Substitutions in a minibinder against a Mycobacterium recombinase family protein

The site on this Mycobacterium recombinase family protein mixes aliphatic side chains with acidic and basic ones, spread over helices, strands and loops. A binder must therefore shield nonpolar surface from water while leaving each nearby charge either solvated or paired. An 85-residue helical minibinder was varied against this site, with each round made from, and compared with, the best design so far, termed the parent sequence. All structures and all judgments of binding came from predictions of the interface, and none was tested by experiment.

Target sequence: MAQKQAASEPMQPLMFGYTRVSTDEQVNGYGLDAQRDTIDSQANRRGWTVEHFADEGVSGKAIGPQLQEVLQLLASGQGDGLVVAKLDRLSRSIVNASNIIESAQAQGWSLVILDLGVGASRGVV

Starting binder sequence: QKTVEELVKELEVAYKLRKKEYDSGRPTLESYEDFKEKLEAVAELAEKLDYDLSYEEQKVVFLSIVLIFKMKRALEERERRRRNQ

Here is the predicted structure of the unmutated complex.
């Protein structure tokens, strides 16, 4: 079944949109909706299909359960990339960021950080 | 002796130089190793001190990680081509 779909299916990338707020950010009013809207706007411009994943009450120093799920899906070839609105939504840990970047390169999926200046779509791969 | 902030500033200066070298197609093993050493110094000291990088410092570190992997790939590809001659 999967082999036949490749012959006739659209070439629209499947991207996983990841959003995150810490406990403090929830109290201070920074919301997941703004991050999600930014990702959806980019998806519209680029012709991406997006599935959204959100971690609430998770520190940027940790890999939250939804981010872990996304990384597992990407490692098994079930999506084309990961999109975050800002770098610190992905991670504030140098080690975790390095591991994610290395995984994207080794596994061949795109990492897109939307707020990285000129060329925000210049992800790792 | 140096603070994390000072090491990140040194890393940022190095990043700008190595980015230009990479964009011109001319990274070297020496420039890659020197750049990687600067990133490792930031990572080691920040972890030792439990230092929280500012957002601007995080950007420098992230861009440096990306460039380091790109330089590594370019050097590996050049070596592969050399072996095929």

Residues below belong to the binder unless attributed to the target.

Round 1. S54T, in the loop before helix 3, and V61S, within that helix, made the design more likely to bind, by the model. Position 54 had no lasting target contact with either side chain, and S61 lay against target I94 as valine had. Elsewhere, D50 gained a salt bridge to target K61, and I65 reached target A97. The benefit may have come from a small shift in how the binder sat, though neither substitution could be credited alone. Both were carried forward.

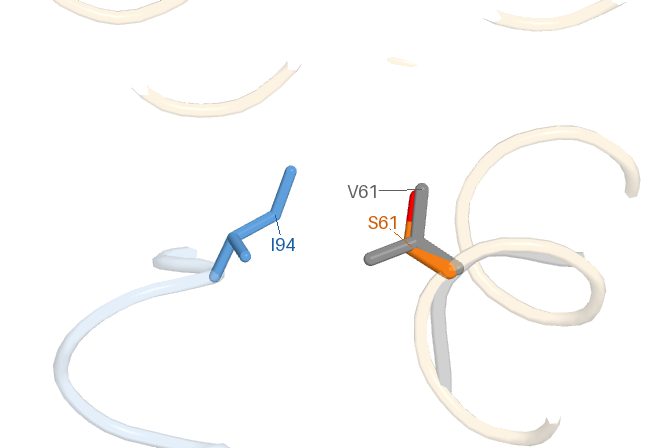
V61S beside target I94, with the old side chain in gray, the new one in orange and the target's residues in blue. Dashes in these pictures mark polar contacts in a single prediction; the description keeps to bonds found in a majority of the models.

Round 2. With Q58E and F62M, both in helix 3, the model rated binding far less likely. E58 formed a salt bridge with target R92, which glutamine had simply rested against. However, F62 had spanned target L87, I101, L111, I113 and L116, whereas methionine met only target L87 and R92. The bridge from D50 to target K61 also disappeared. The new ion pair probably could not repay the lost hydrophobic burial, and the parent sequence was kept.

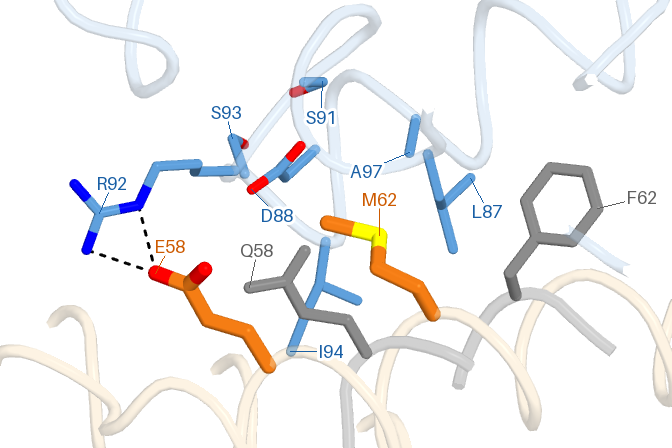
F62M and Q58E, shown with target residues including L87, R92 and I94.

Round 3. The helix 3 charge reversals K59E and R73E left the predicted likelihood of binding about the same. Glutamate at 59 leaned on target L116 just as lysine had, presumably through the methylene groups that both possess. E73 gave up the arginine's contact with target Q105. Neither positive charge appeared essential, and the substitutions were not adopted.

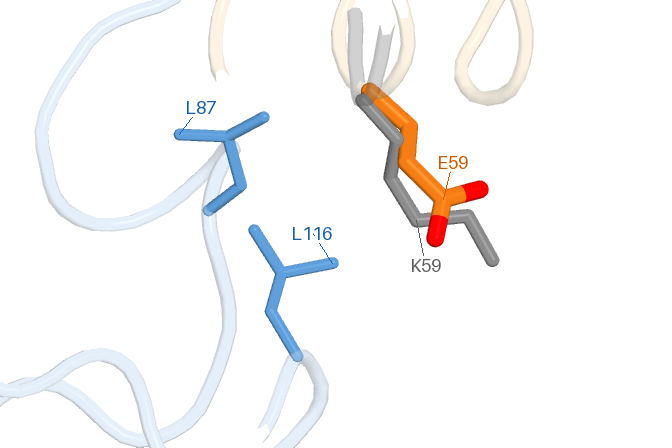
K59E with target L87 and L116.

Round 4. D52T in the loop and F62E in helix 3 gave a design far less likely to bind, by the model. Threonine lost the aspartate's salt bridges to target K61 and R92. E62 still touched target L87 and hydrogen-bonded to the backbone of target D88, but it left the rest of the hydrophobic patch and sat near the like charges of target D88 and D115. Repulsion, lost burial and broken ion pairs plausibly outweighed gains such as a bridge from K59 to target D115. Both substitutions were discarded.

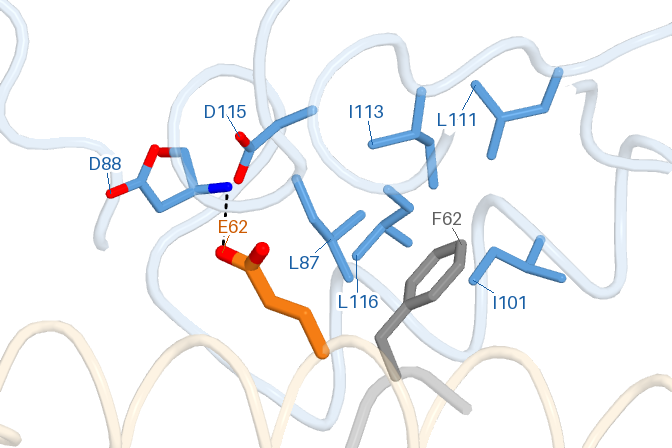
F62E among target L87, D88, I101, I113, D115 and L116.

Round 5. Predicted binding became far less likely with A43D in helix 2 and F69Q in helix 3. Alanine had fitted against target I94, which aspartate only grazed. Q69 stayed beside target E102 and Q105 but lost the phenyl ring's contact with target I101. Each substitution put a polar group where a nonpolar one had covered an isoleucine, so either could have been responsible. The parent sequence stood.

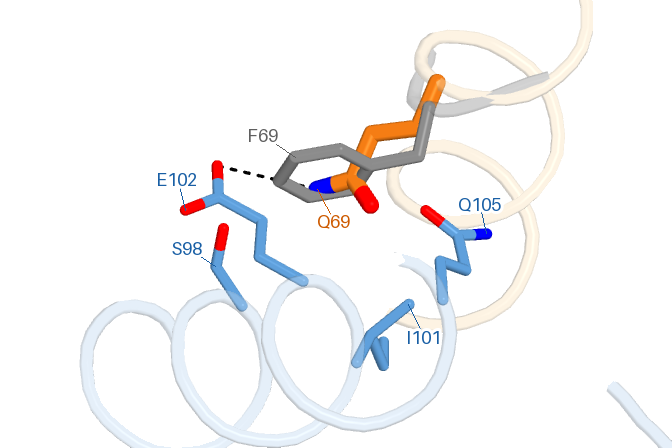
F69Q with target S98, I101, E102 and Q105.

Round 6. The model judged a design carrying S24A in helix 1 and Q58W in helix 3 more likely to bind. Position 24 made no persistent contact before or after. Whereas Q58 had touched only target R92, tryptophan lay against target L87, D88, S91, R92, S93, I94 and A97 and hydrogen-bonded to the backbone of target S91. An indole offers both a broad nonpolar face and an NH donor, which made W58 the likelier cause, although it was not tested alone. Both substitutions entered the parent sequence.

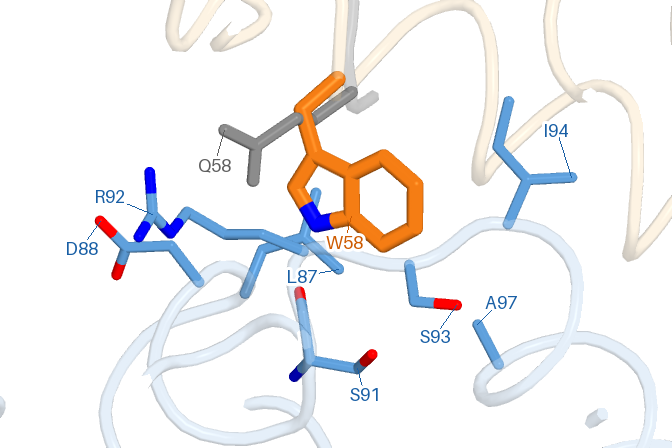
Q58W with target L87, D88, S91, R92, S93, I94 and A97.

Round 7. W58R and F69K, both in helix 3, left the design far less likely to bind in the model. R58 paired with target D88 but lay close to the positive charge of target R92, and it lost most of the indole's contacts, including the backbone hydrogen bond. K69 bridged to target E102 and still touched target I101 and Q105. The added salt bridges seemed a poor exchange for aromatic packing, and neither substitution was retained.

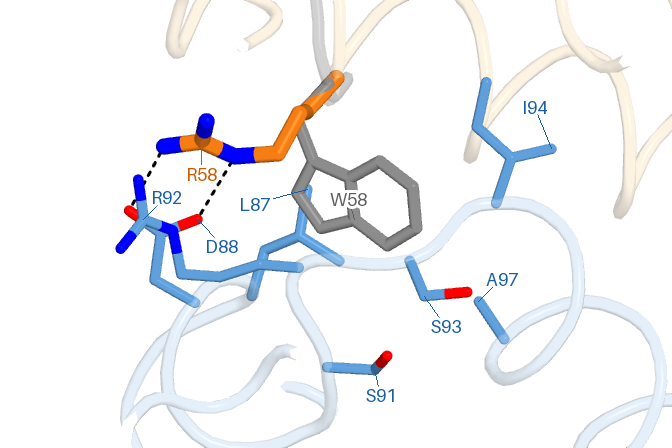
W58R with target residues including D88, S91, R92 and I94.

Round 8. Binding was far less likely, by the model, after the helix 3 substitutions F62R and F69E. In the parent sequence, F62 had contacted target L87, L90, A97, I101, I113 and L116, while F69 had covered target S98, I101, E102 and Q105. The variant could not be placed reliably on the target, so its contacts were unknown. The cost of burying charges against nonpolar surface was a reasonable explanation. The parent sequence was unchanged.

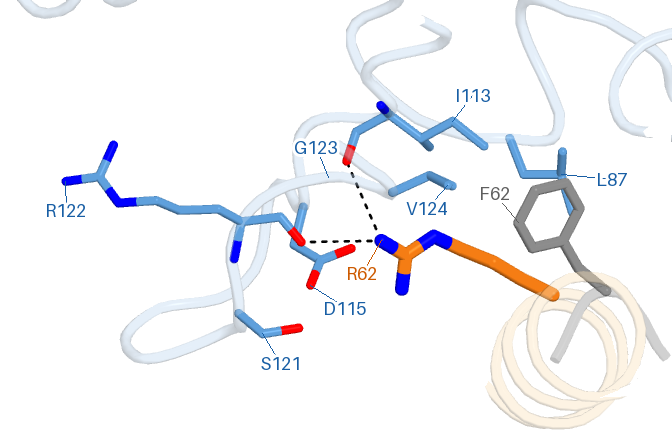
F62R with target residues including L87, I113, D115 and V124.

Round 9. D50E in the loop was combined with W58K in helix 3, and the model found binding far less likely. Although glutamate preserved the charge at 50, the salt bridge to target K61 was lost, as was the one from D52. K58 kept none of the tryptophan's packing and brought a positive charge near target R92. Both changes probably contributed, and both were dropped.

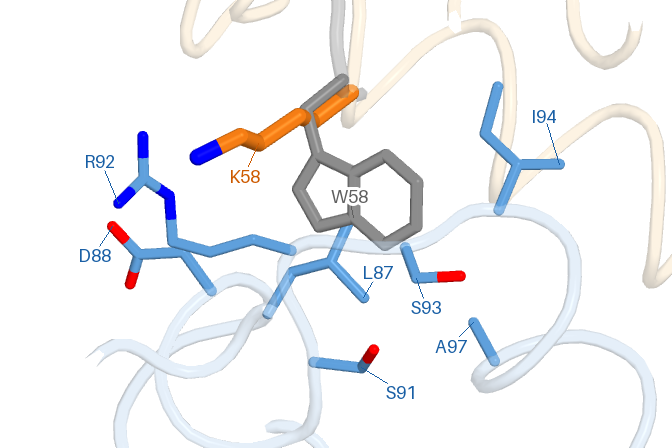
W58K with target residues including L87, S91, R92 and I94.

Round 10. Introducing I65Y and F69Y into helix 3 made the design far less likely to bind, according to the model. I65 had nestled against target I94, S98 and I101, with F69 a turn further along the same face. No trustworthy arrangement of the new complex emerged. Tyrosine may have been too bulky at 65, or its hydroxyl poorly accommodated at 69, but no contacts were available to decide. The variant was set aside.

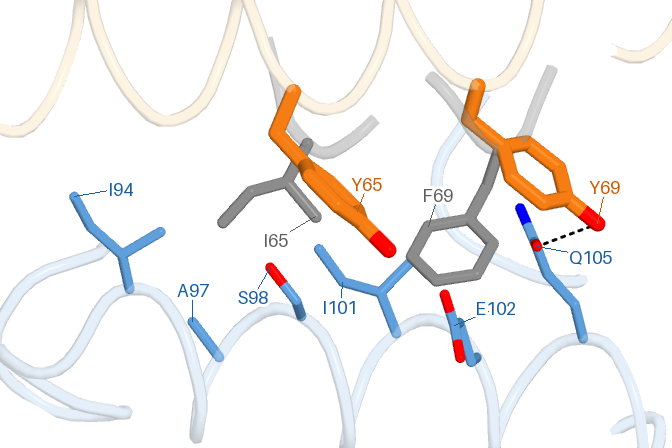
I65Y and F69Y with target I94, A97, S98, I101, E102 and Q105.

Round 11. For L39T in helix 2 together with D50N in the loop, the prediction was a design far less likely to bind. The shorter, more polar threonine no longer reached target I94, and neutral asparagine lost the salt bridge to target K61. I65 also slipped off target I94, while F62 gained target V125 and V66 gained target I101. Reduced cover of target I94 and the missing ion pair were both plausible causes. Neither substitution was kept.

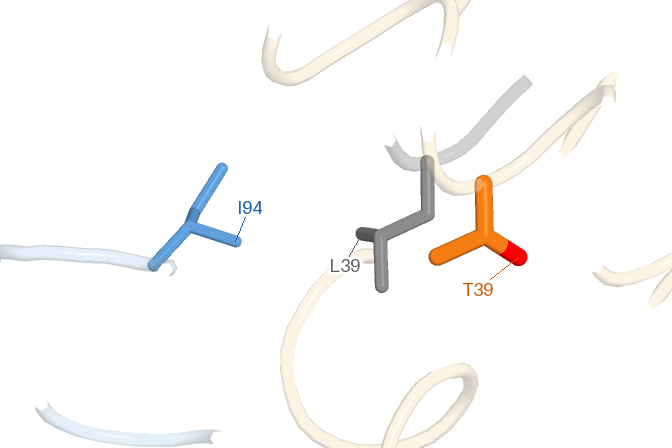
L39T beside target I94.

Round 12. The loop substitution D50V and the helix 3 substitution F69N made binding less likely in the model. Valine could not replace the aspartate's bridge to target K61. N69 remained against target I101 and Q105 but lost target S98 and E102, suggesting that a small amide covered this helix less well than a phenyl ring. The effects could not be separated, and the parent sequence was retained.

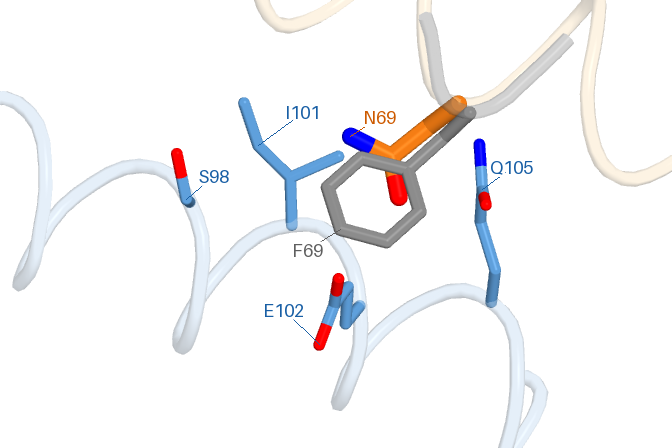
F69N with target S98, I101, E102 and Q105.

Round 13. A variant with Y51R in the loop and F69M in helix 3 was less likely to bind, by the model. Y51 had only brushed target K61, and arginine found no stable partner. M69 held target I101 but no longer reached target S98, E102 or Q105. Hydrophobicity alone may thus have been insufficient at 69, although an effect of R51 on the loop could not be excluded. Neither was carried forward.

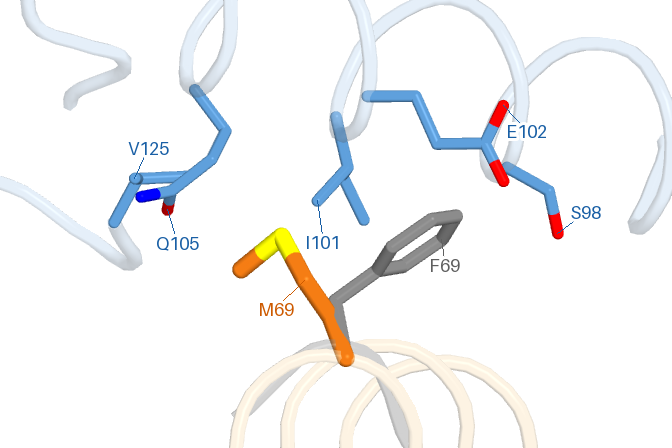
F69M with target S98, I101, E102, Q105 and V125.

Round 14. The model considered binding far less likely with W58G and K72H in helix 3. K72 had been only marginally in touch with target E102, whereas W58 had packed broadly around the target's S91 to S93 loop. The variant's position on the target was too uncertain to assign contacts. Glycine removes the side chain and tends to destabilize helices, so it was the more probable cause. The parent sequence stayed in place.

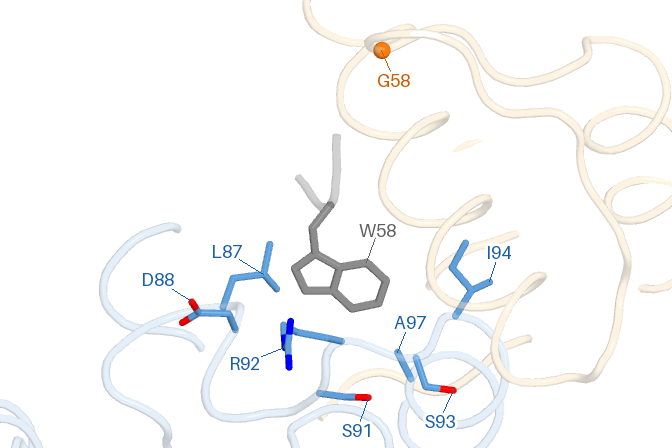
W58G, with the variant laid onto the earlier design's pose, near target L87, S91, R92 and I94.

Round 15. L53F in the loop and K73's introduction by R73K in helix 3 produced a design more likely to bind, by the model. Leucine had scarcely reached target I94, while F53 packed against it and made a backbone hydrogen bond with target R92. D50 added a backbone hydrogen bond with target K61, and K73 lost the arginine's contact with target Q105. The larger ring may have seated the loop more closely, though its effect was not isolated. Both substitutions joined the parent sequence.

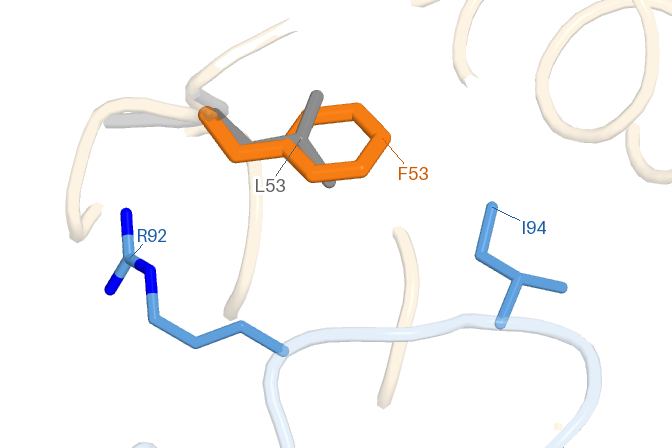
L53F with target R92 and I94.

Round 16. After W58Y and F69M in helix 3, the design was predicted to be far less likely to bind. Tyrosine preserved the hydrogen bond to the backbone of target S91 and contact with target L87, R92 and I94, but lost target D88, S93 and A97. M69 touched only target E102. L39 and V42 also came away from target I94. The smaller side chains apparently filled the site less completely, and both were rejected.

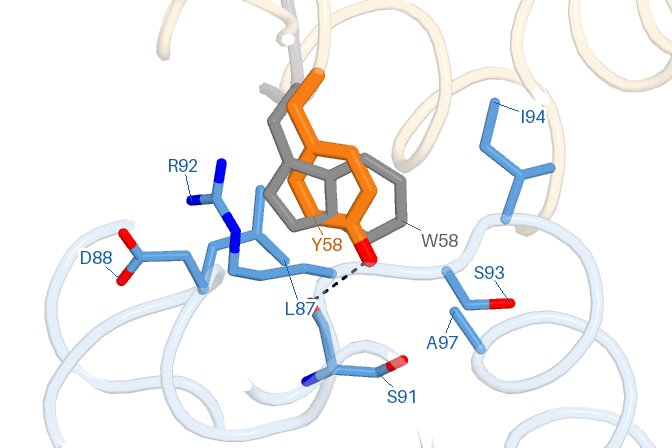
W58Y with target L87, D88, S91, R92, S93, I94 and A97.

The best design overall was that of round 15, which carried S24A, L53F, S54T, Q58W, V61S and R73K. By the model, it was far more likely to bind than the starting design, and its interface was predicted with confidence.

Final binder sequence: QKTVEELVKELEVAYKLRKKEYDAGRPTLESYEDFKEKLEAVAELAEKLDYDFTYEEWKVSFLSIVLIFKMKKALEERERRRRNQ

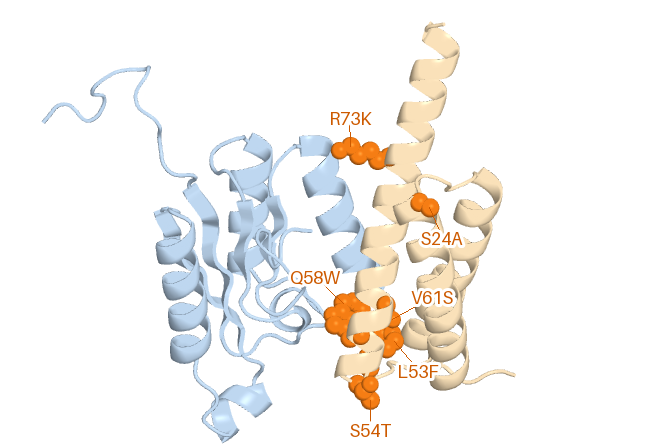
The whole final complex, with the target in pale blue, the binder in pale orange and side chains that differ from the start as orange spheres.

The predictions favored an interface carried by large nonpolar side chains on helix 3, although the pairing of substitutions left each positional preference an inference. Tryptophan at 58 combined broad packing with a hydrogen bond to the backbone of target S91. Phenylalanine at 62 covered the patch around target L87, I101, I113 and L116, while isoleucine at 65 and phenylalanine at 69 lay along the target helix bearing S98 and I101. Target I94 was best surrounded by mostly nonpolar groups, including L39, V42, A43 and F53, with a small serine accepted at 61. Among polar contacts, the predictions favored aspartates at 50 and 52 facing target K61, and the best design kept the hydrogen bond from Y55 to target D115.

The model tolerated charge reversal at 59 and 73. It disfavored designs that put charged or smaller side chains in place of the aromatics at 58, 62 and 69, even when a new salt bridge formed. It likewise disfavored those with tyrosines at both 65 and 69, polar residues at 39 or 43, or replacements for the loop aspartates.